# Ranking variants of a minibinder against a Streptomyces ATP-binding protein

The target is an ATP-binding protein from Streptomyces.

Target sequence: MSETGQSWRLAFQAHPAEAHRVRAWAGTRVPHPDAAQVANELFLSVLGSGSPTIEMTLSTAGPRTQVVAAGSMELSVLHSHGPGSLIVNALSSQSGLNTDGQGVWALLTEKDKT

Starting binder sequence: PTVEELFRRARRLEPKLRRIVYEMLKVVQLKEEWLEEVKYGDVDFSEEEKEEEIRRLRASIKEWKDFLDKFIGENS

The two are predicted to dock like this:
């Protein structure tokens, strides 16, 4: 029996003013308490790349929640390991670059810190 | 440090690094502008939403400036 899950996707303009919308969207879609904060930091990481829009994806599969931020410009190590990476590392079990190098993702698991 | 100070110091970086740092500094400028808009502008936020956004923006601006300050110093 495979795990069931859902996915939500929404594009945002690449502007810091959109971050509160990203947080609200994430917080209303998935129950994980850290999803909004992680989405915020991934969004801001891609924002620094110069991409004009950022596509946010939330996915659930059992106890796992994945957050993805995707742009249209290749990210450097500076963007993927930049200012928000400490927060993402503290709140997620895993994170990395998307396969096309134009975005970042983080995996959240239930009660990972207990 | 101010964004202007960071821009000036970033000029000495290698061209690829300088370009990336400049893009991030532009984002810090946008954050500072948005912070002013939330504090003094006509945004459609409740008082609680304003307080939270201001707190998050101040922390984010500081975090980004501290990161860039350190990065420029290490790579200049």
């Amino acid at each position: 029996m495979s795990e069931t899950g859902q996915s939500w996707r929404l594009a945002f303009q690449a502007h810091p003013a959109e971050a509160h919308r990203v947080r609200a969207w994430a917080g209303t879609r998935v129950p994980h308490p850290d999803a909004a904060q992680v989405a915020n930091e991934l969004f801001l990481s891609v924002l620094g790349s110069g991409s004009p829009t950022i596509e946010m994806t939330l996915s659930t599969a059992g106890p796992r929640t994945q957050v993805v931020a995707a742009g249209s410009m290749e990210l450097s190590v500076l963007h993927s390991h930049g200012p928000g990476s400490l927060i993402v590392n503290a709140l997620s079990s895993q994170s990395g670059l998307n396969t096309d190098g134009q975005g970042v993702w983080a995996l959240l698991t239930e009660k990972d810190k207990t | 440090p101010t964004v202007e100070e960071l821009f000036r110091r970033a000029r000495r970086l290698e061209p690829k690094l300088r370009r990336i740092v400049y893009e991030m500094l532009k984002v810090v400028q946008l954050k500072e502008e948005w912070l002013e808009e939330v504090k003094y502008g006509d945004v459609d936020f409740s008082e609680e939403e304003k307080e939270e956004e201001i707190r998050r923006l101040r922390a984010s601006i500081k975090e980004w400036k501290d990161f860039l300050d350190k990065f420029i110093g290490e790579n200049s």

All structures and binding outcomes described here are computed predictions, not measurements.

## 1. Leu30Asp

Introducing Leu30Asp into the binder lowers its predicted affinity for the target. Leu30, on the binder's second helix, rests against the target's His15 and Pro16. The aspartate variant cannot be placed reliably on the target, so its contacts are unknown, although a charge would plausibly be costly to bury against those rings. The starting design remains the parent, on which the next variant is built.

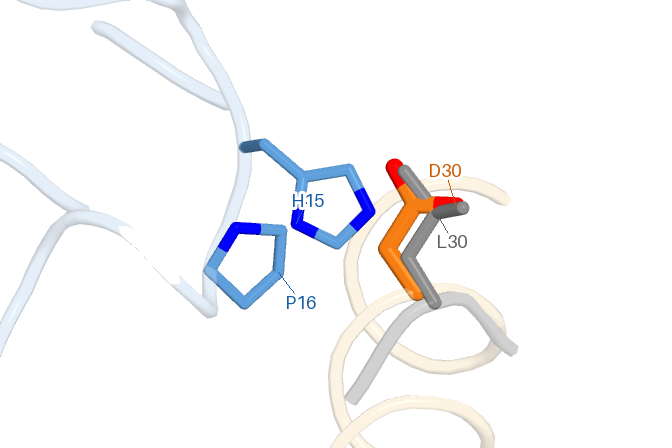
Leu30Asp laid onto the parent's pose, with the old side chain in gray, the new one in orange and the target's His15 and Pro16 in blue. Dashes in these pictures mark polar contacts in a single prediction; the discussion ignores those that don't recur across predictions.

## 2. Lys31Met

Lys31Met is predicted to be highly favorable for binding. Both side chains reach from helix 2 to the target's Pro16, so the partner stays the same while the chemistry changes. Methionine is long and flexible like lysine but uncharged, which probably suits the nonpolar proline ring better. This variant becomes the parent.

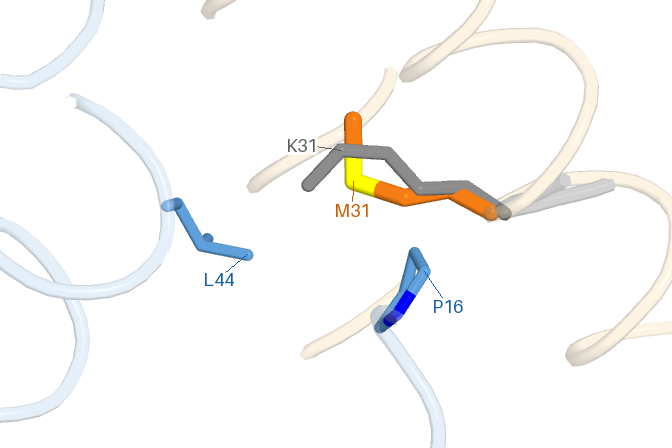
Lys31Met beside the target's Pro16 and Leu44.

## 3. Trp34Val

With Trp34Val in place, predicted binding falls. Trp34, on helix 2, lies against the target's Ala17. Valine touches both Ala17 and Pro16, while the binder's Met24 loses contact with the target's Leu78. A small side chain can have more neighbors and still cover less surface, which may be the cost here. The parent keeps Trp34.

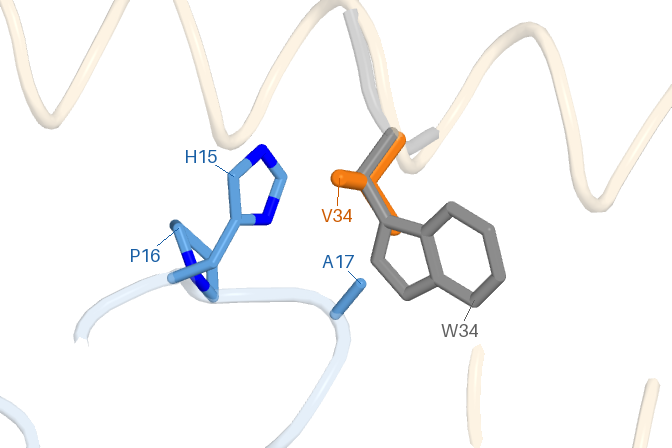
Trp34Val with the target's His15, Pro16 and Ala17.

## 4. Met31Tyr

Introducing Met31Tyr sharply lowers the computed affinity. Tyrosine keeps the contact with the target's Pro16 and adds Leu44, but the surrounding interface rearranges. Among other shifts, the binder's Trp64 loses the target's Leu44, and its Met24 loses the target's Pro83. The rigid ring may be crowding a space that methionine fits comfortably. Met31 stays.

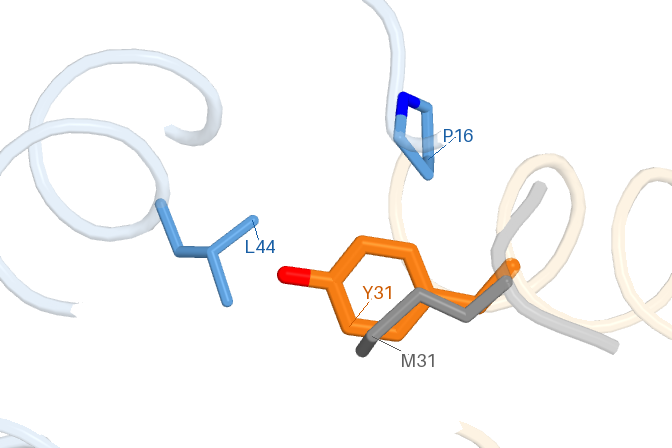
Met31Tyr with the target's Pro16 and Leu44.

## 5. Leu30Asn/Phe45Tyr

Leu30Asn/Phe45Tyr is predicted to be neutral for binding. Asparagine meets the target's His15 and Pro16 as leucine does, and tyrosine, in a binder loop, preserves the aromatic contact with the target's His20. Elsewhere, binder Met31 gains target Leu44 and binder Met24 loses target Leu78. Both mutations appear tolerated, though opposing effects could cancel. Neither is carried forward.

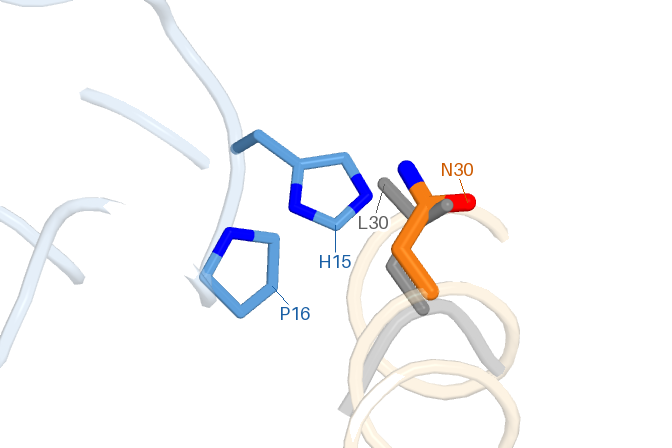
Leu30Asn next to the target's His15 and Pro16.

## 6. Val27Lys

With Val27Lys in place, modelled binding falls. Val27, on helix 2, makes a hydrophobic contact with the target's Leu47. Lysine still touches that residue and adds a hydrogen bond to its backbone, but the bond probably fails to repay the cost of drawing a charged group partly out of water. Valine is retained.

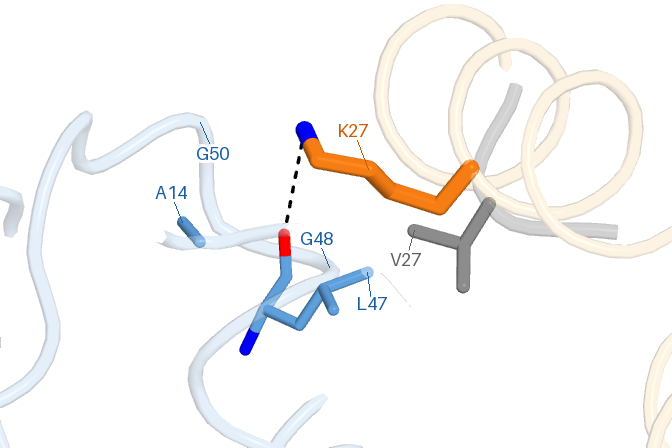
Val27Lys among the target's Ala14, Leu47, Gly48 and Gly50.

## 7. Glu63Leu

Introducing Glu63Leu into the binder raises its predicted affinity. Glu63, on helix 3, hydrogen-bonds to the backbone of the target's Gly84 but sits near another negative charge, the target's Glu41. Leucine gives up the bond and settles against the target's Pro83 and Ile87. Relief of repulsion and nonpolar packing may both contribute. This variant is the new parent.

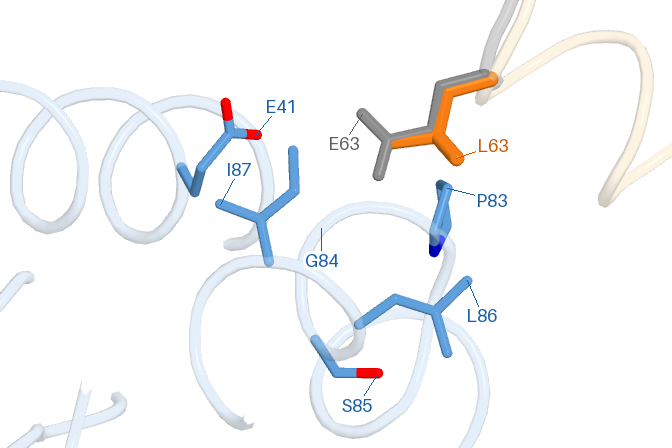
Glu63Leu with target residues including Glu41, Pro83, Gly84 and Ile87.

## 8. Glu23Asn/Phe71Ile

Glu23Asn/Phe71Ile is favorable for computed binding. On helix 2, Glu23 only grazes the target's Gly48, Ser49 and Gly50, and asparagine grazes the first two. On helix 3, isoleucine takes over phenylalanine's contact with the target's Leu78. Binder Met31 also gains target Leu44, while binder Met24 and Leu63 lose target Leu78 and Ile87, respectively. The improvement cannot be assigned to either mutation alone, and both pass into the parent.

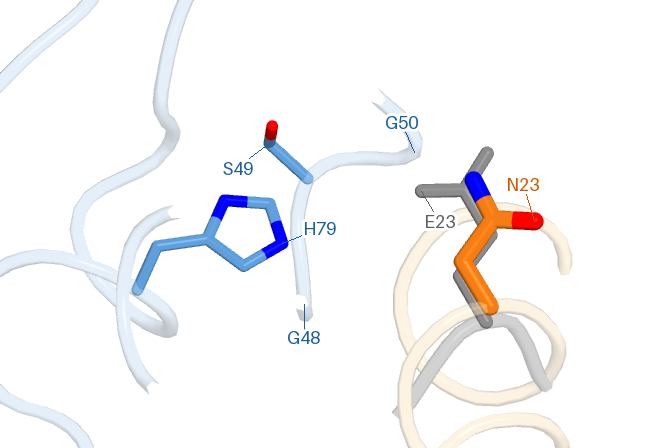
Glu23Asn near the target's Gly48, Ser49, Gly50 and His79.

## 9. Glu53Tyr

With Glu53Tyr in place, predicted binding falls steeply. Glu53, on helix 3, forms a salt bridge with the target's Arg23. Tyrosine leans on the target's His20 instead, and that contact appears to be a poor substitute for the charge pair. The parent keeps its glutamate.

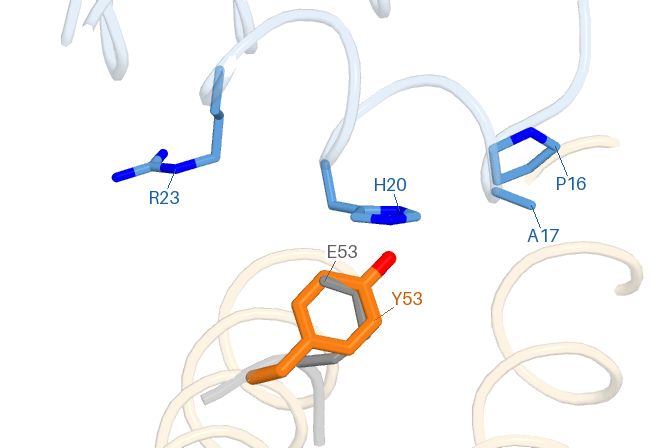
Glu53Tyr with the target's Pro16, Ala17, His20 and Arg23.

## 10. Arg56Met

Introducing Arg56Met leaves the expected affinity about the same. Arg56, on helix 3, hydrogen-bonds to the target's Gln37 and lies against the target's Arg23 despite their like charges. Methionine keeps the packing without the bond or the repulsion, and the binder's Glu52 gains a salt bridge to Arg23. These gains and losses may balance. The parent is unchanged.

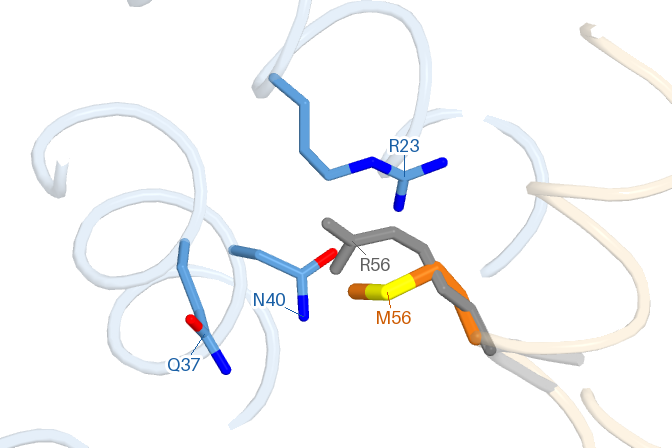
Arg56Met beside the target's Arg23, Gln37 and Asn40.

## 11. Leu30Gln/Leu63Glu

Leu30Gln/Leu63Glu is neutral for modelled binding. Glutamine maintains the contacts with the target's His15 and Pro16. The restored glutamate touches the target's Pro83, as leucine does, but again places a negative charge near Glu41. Binder Met24 and Trp64 both gain target Gly48. Since leucine outranks glutamate in variant 7, Gln30 may be compensating, but its own effect is not isolated. The parent retains both leucines.

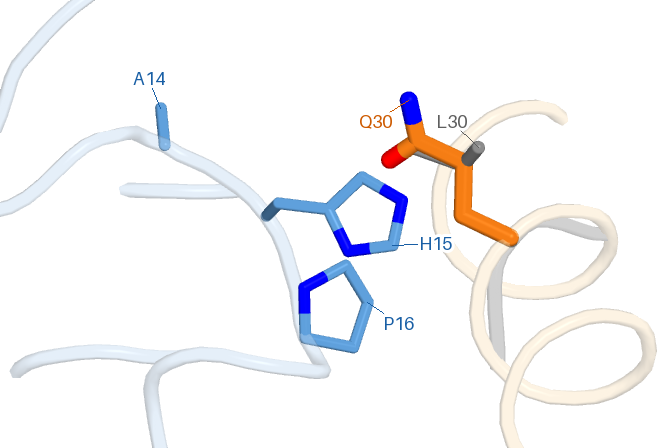
Leu30Gln with the target's Ala14, His15 and Pro16.

## 12. Met31Trp

With Met31Trp in place, computed binding drops sharply. Tryptophan touches the same target residues as methionine, Pro16 and Leu44, so the contacts alone do not explain the loss. Taken with the tyrosine result, it suggests that this site accommodates a slender, flexible chain much better than a bulky ring. Met31 is kept.

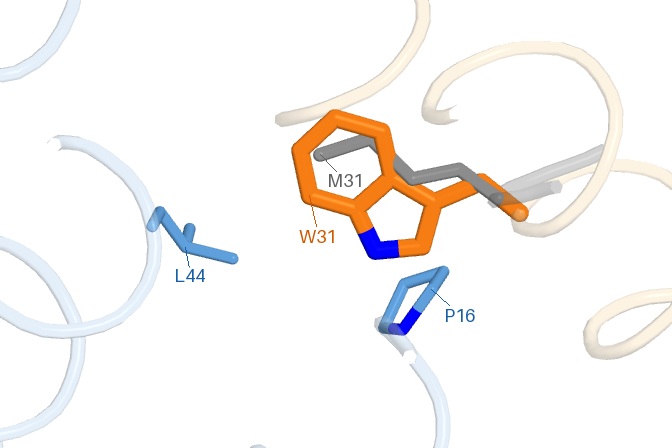
Met31Trp beside the target's Pro16 and Leu44.

## 13. Leu30Ile/Glu52Ala

Introducing Leu30Ile/Glu52Ala greatly lowers the predicted affinity. Isoleucine still meets the target's His15 and Pro16, and position 52, on helix 3, has no consistent target contact before or after. Nothing in these contacts accounts for the drop. Isoleucine's branching near the backbone may fit poorly, or removing Glu52 may weaken a longer-range attraction to the target's Arg23. Both mutations are set aside.

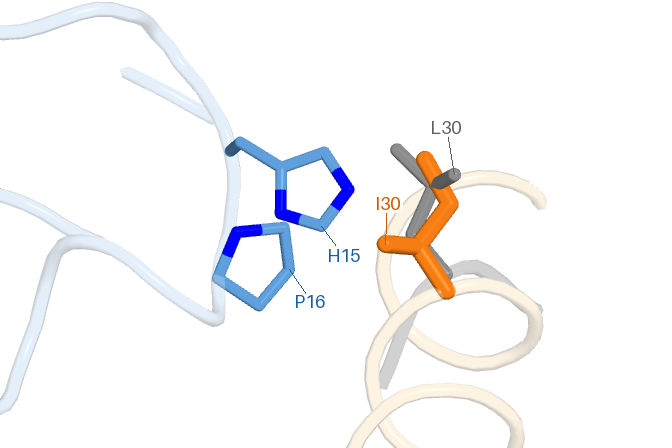
Leu30Ile against the target's His15 and Pro16.

## 14. Ser60Thr

Ser60Thr is expected to be neutral for binding. Ser60, on helix 3, only brushes the target's Leu44, and threonine does the same. Its extra methyl group seems to add neither useful packing nor a clash. Serine stays in the parent.

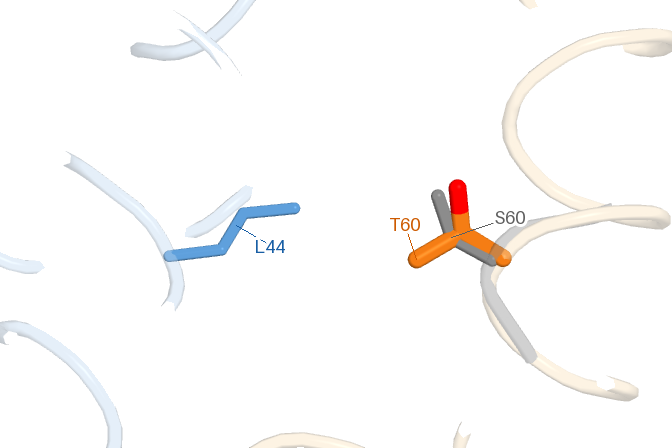
Ser60Thr near the target's Leu44.

## 15. Ile20His/Phe45Asn

With Ile20His/Phe45Asn in place, predicted binding falls. On binder helix 2, histidine trades isoleucine's contact with the target's Leu78 for Ser76 and His79, while binder Met24 picks up Leu78. In the loop, asparagine loses the hold that phenylalanine has on the target's His20. Each mutation removes a hydrophobic side chain from the interface, so either or both could be responsible. Neither is kept.

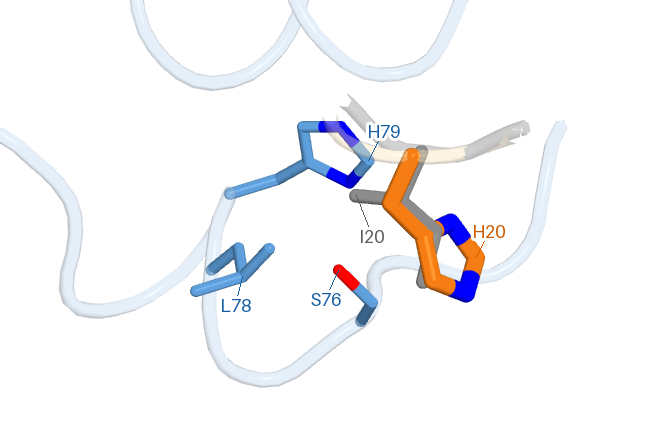
The binder's Ile20His with the target's Ser76, Leu78 and His79.

## 16. Met24Asn

Introducing Met24Asn lowers the modelled affinity by a wide margin. Met24 extends from helix 2 to the target's His79 and Pro83, whereas the shorter, polar asparagine only skims Gly48 and His79. Lost packing is the likely cause, and a new contact between binder Ile20 and target Ser76 does not make up for it. Methionine remains.

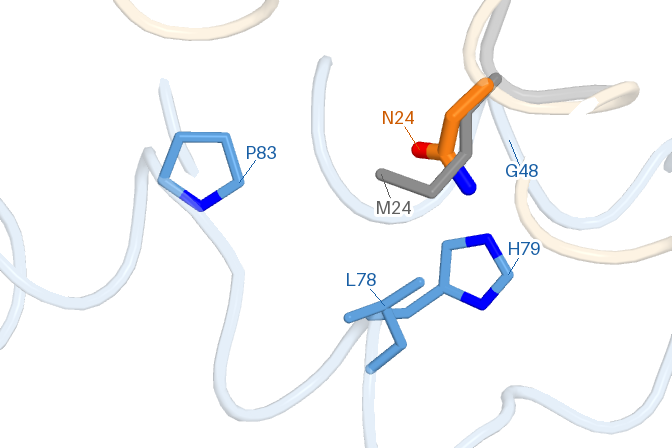
Met24Asn among the target's Gly48, Leu78, His79 and Pro83.

## 17. Trp34Met

Trp34Met is predicted to be unfavorable for binding. Methionine preserves the contact with the target's Ala17, but binder Met31 loses target Leu44. Valine and methionine both fall short at position 34, suggesting that tryptophan's broad ring supplies something that nonpolar character alone does not. The parent keeps Trp34.

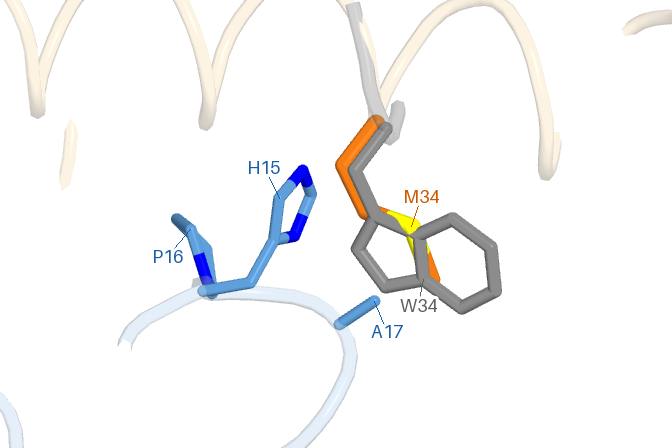
Trp34Met with the target's His15, Pro16 and Ala17.

## 18. Asn23Gln

With Asn23Gln in place, computed binding stays level. The binder's Asn23 makes only glancing contact with the target's Gly48 and Ser49, while the longer glutamine hydrogen-bonds to the Ser49 backbone. At the edge of an interface, such a bond may simply replace one made with water. Asparagine is retained.

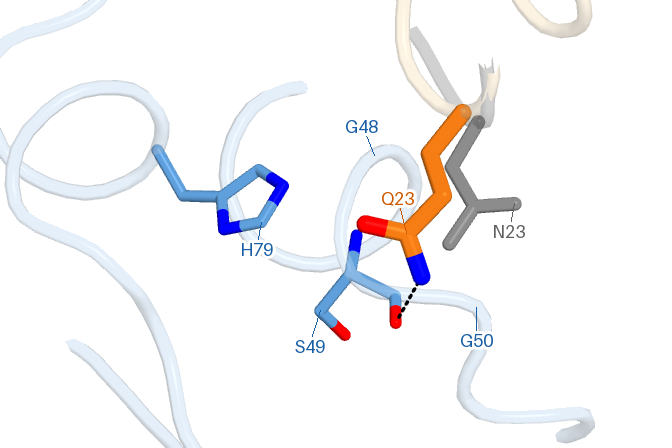
Asn23Gln near the target's Gly48, Ser49, Gly50 and His79.

## 19. Trp64Phe

Introducing Trp64Phe keeps the binder's predicted affinity about where it is. Both rings reach from helix 3 to the target's Leu44 and Pro83, while binder Met24 exchanges target Pro83 for Leu78. The smaller aromatic side chain seems sufficient here, but it brings no clear gain, and Trp64 stays.

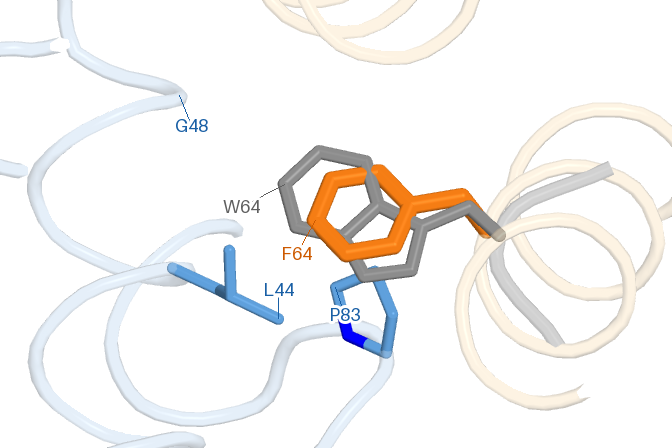
Trp64Phe with the target's Leu44, Gly48 and Pro83.

## The top-ranked design

The best design overall is variant 8, which carries Glu23Asn/Lys31Met/Glu63Leu/Phe71Ile relative to the start. It is predicted to bind far better than the starting binder, and its interface is modelled with confidence.

Final binder sequence: PTVEELFRRARRLEPKLRRIVYNMLKVVQLMEEWLEEVKYGDVDFSEEEKEEEIRRLRASIKLWKDFLDKIIGENS

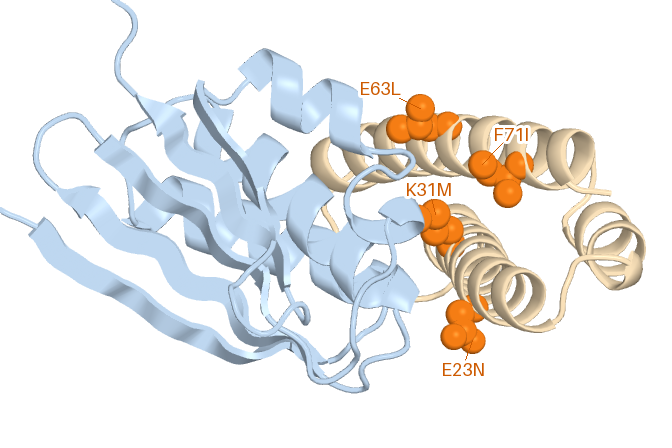
The whole final complex, with the target in pale blue, the binder in pale orange and the side chains that differ from the start as orange spheres.

## What this target wants from a binder

The predictions favor a largely nonpolar face spread over two binder helices. On helix 2, Ile20 meets the target's Leu78, Met24 its His79 and Pro83, Val27 its Leu47, Met31 its Pro16 and Leu44, and Trp34 its Ala17. The strongest preferences on this helix are for flexible, uncharged methionine at 24 and 31, and a large ring is favored at 34. Leucine suits position 30, against the target's His15 and Pro16, where asparagine and glutamine also appear tolerated in paired mutations.

On helix 3, the binder's Leu63, Trp64, Phe67 and Ile71 cover the target's patch around Leu44, Leu78 and Pro83. Leucine is favored over glutamate at 63 when changed alone, either tryptophan or phenylalanine serves at 64, and Phe67 is never varied. The main polar anchor is the salt bridge from binder Glu53 to target Arg23. In the binder's loop, an aromatic residue at 45 maintains contact with the target's His20. Binder positions 23, 56 and 60 show some latitude.

The predictions disfavor aspartate at binder position 30, lysine at 27 or 31, bulky rings at 31, a short polar residue at 24, smaller side chains at 34 and loss of the charge pair at 53. The pairs Leu30Ile/Glu52Ala and Ile20His/Phe45Asn are also disfavored, though the responsible mutations are unresolved. Across these variants, a side chain whose size and charge suit its site is a better guide to predicted affinity than an extra contact or hydrogen bond.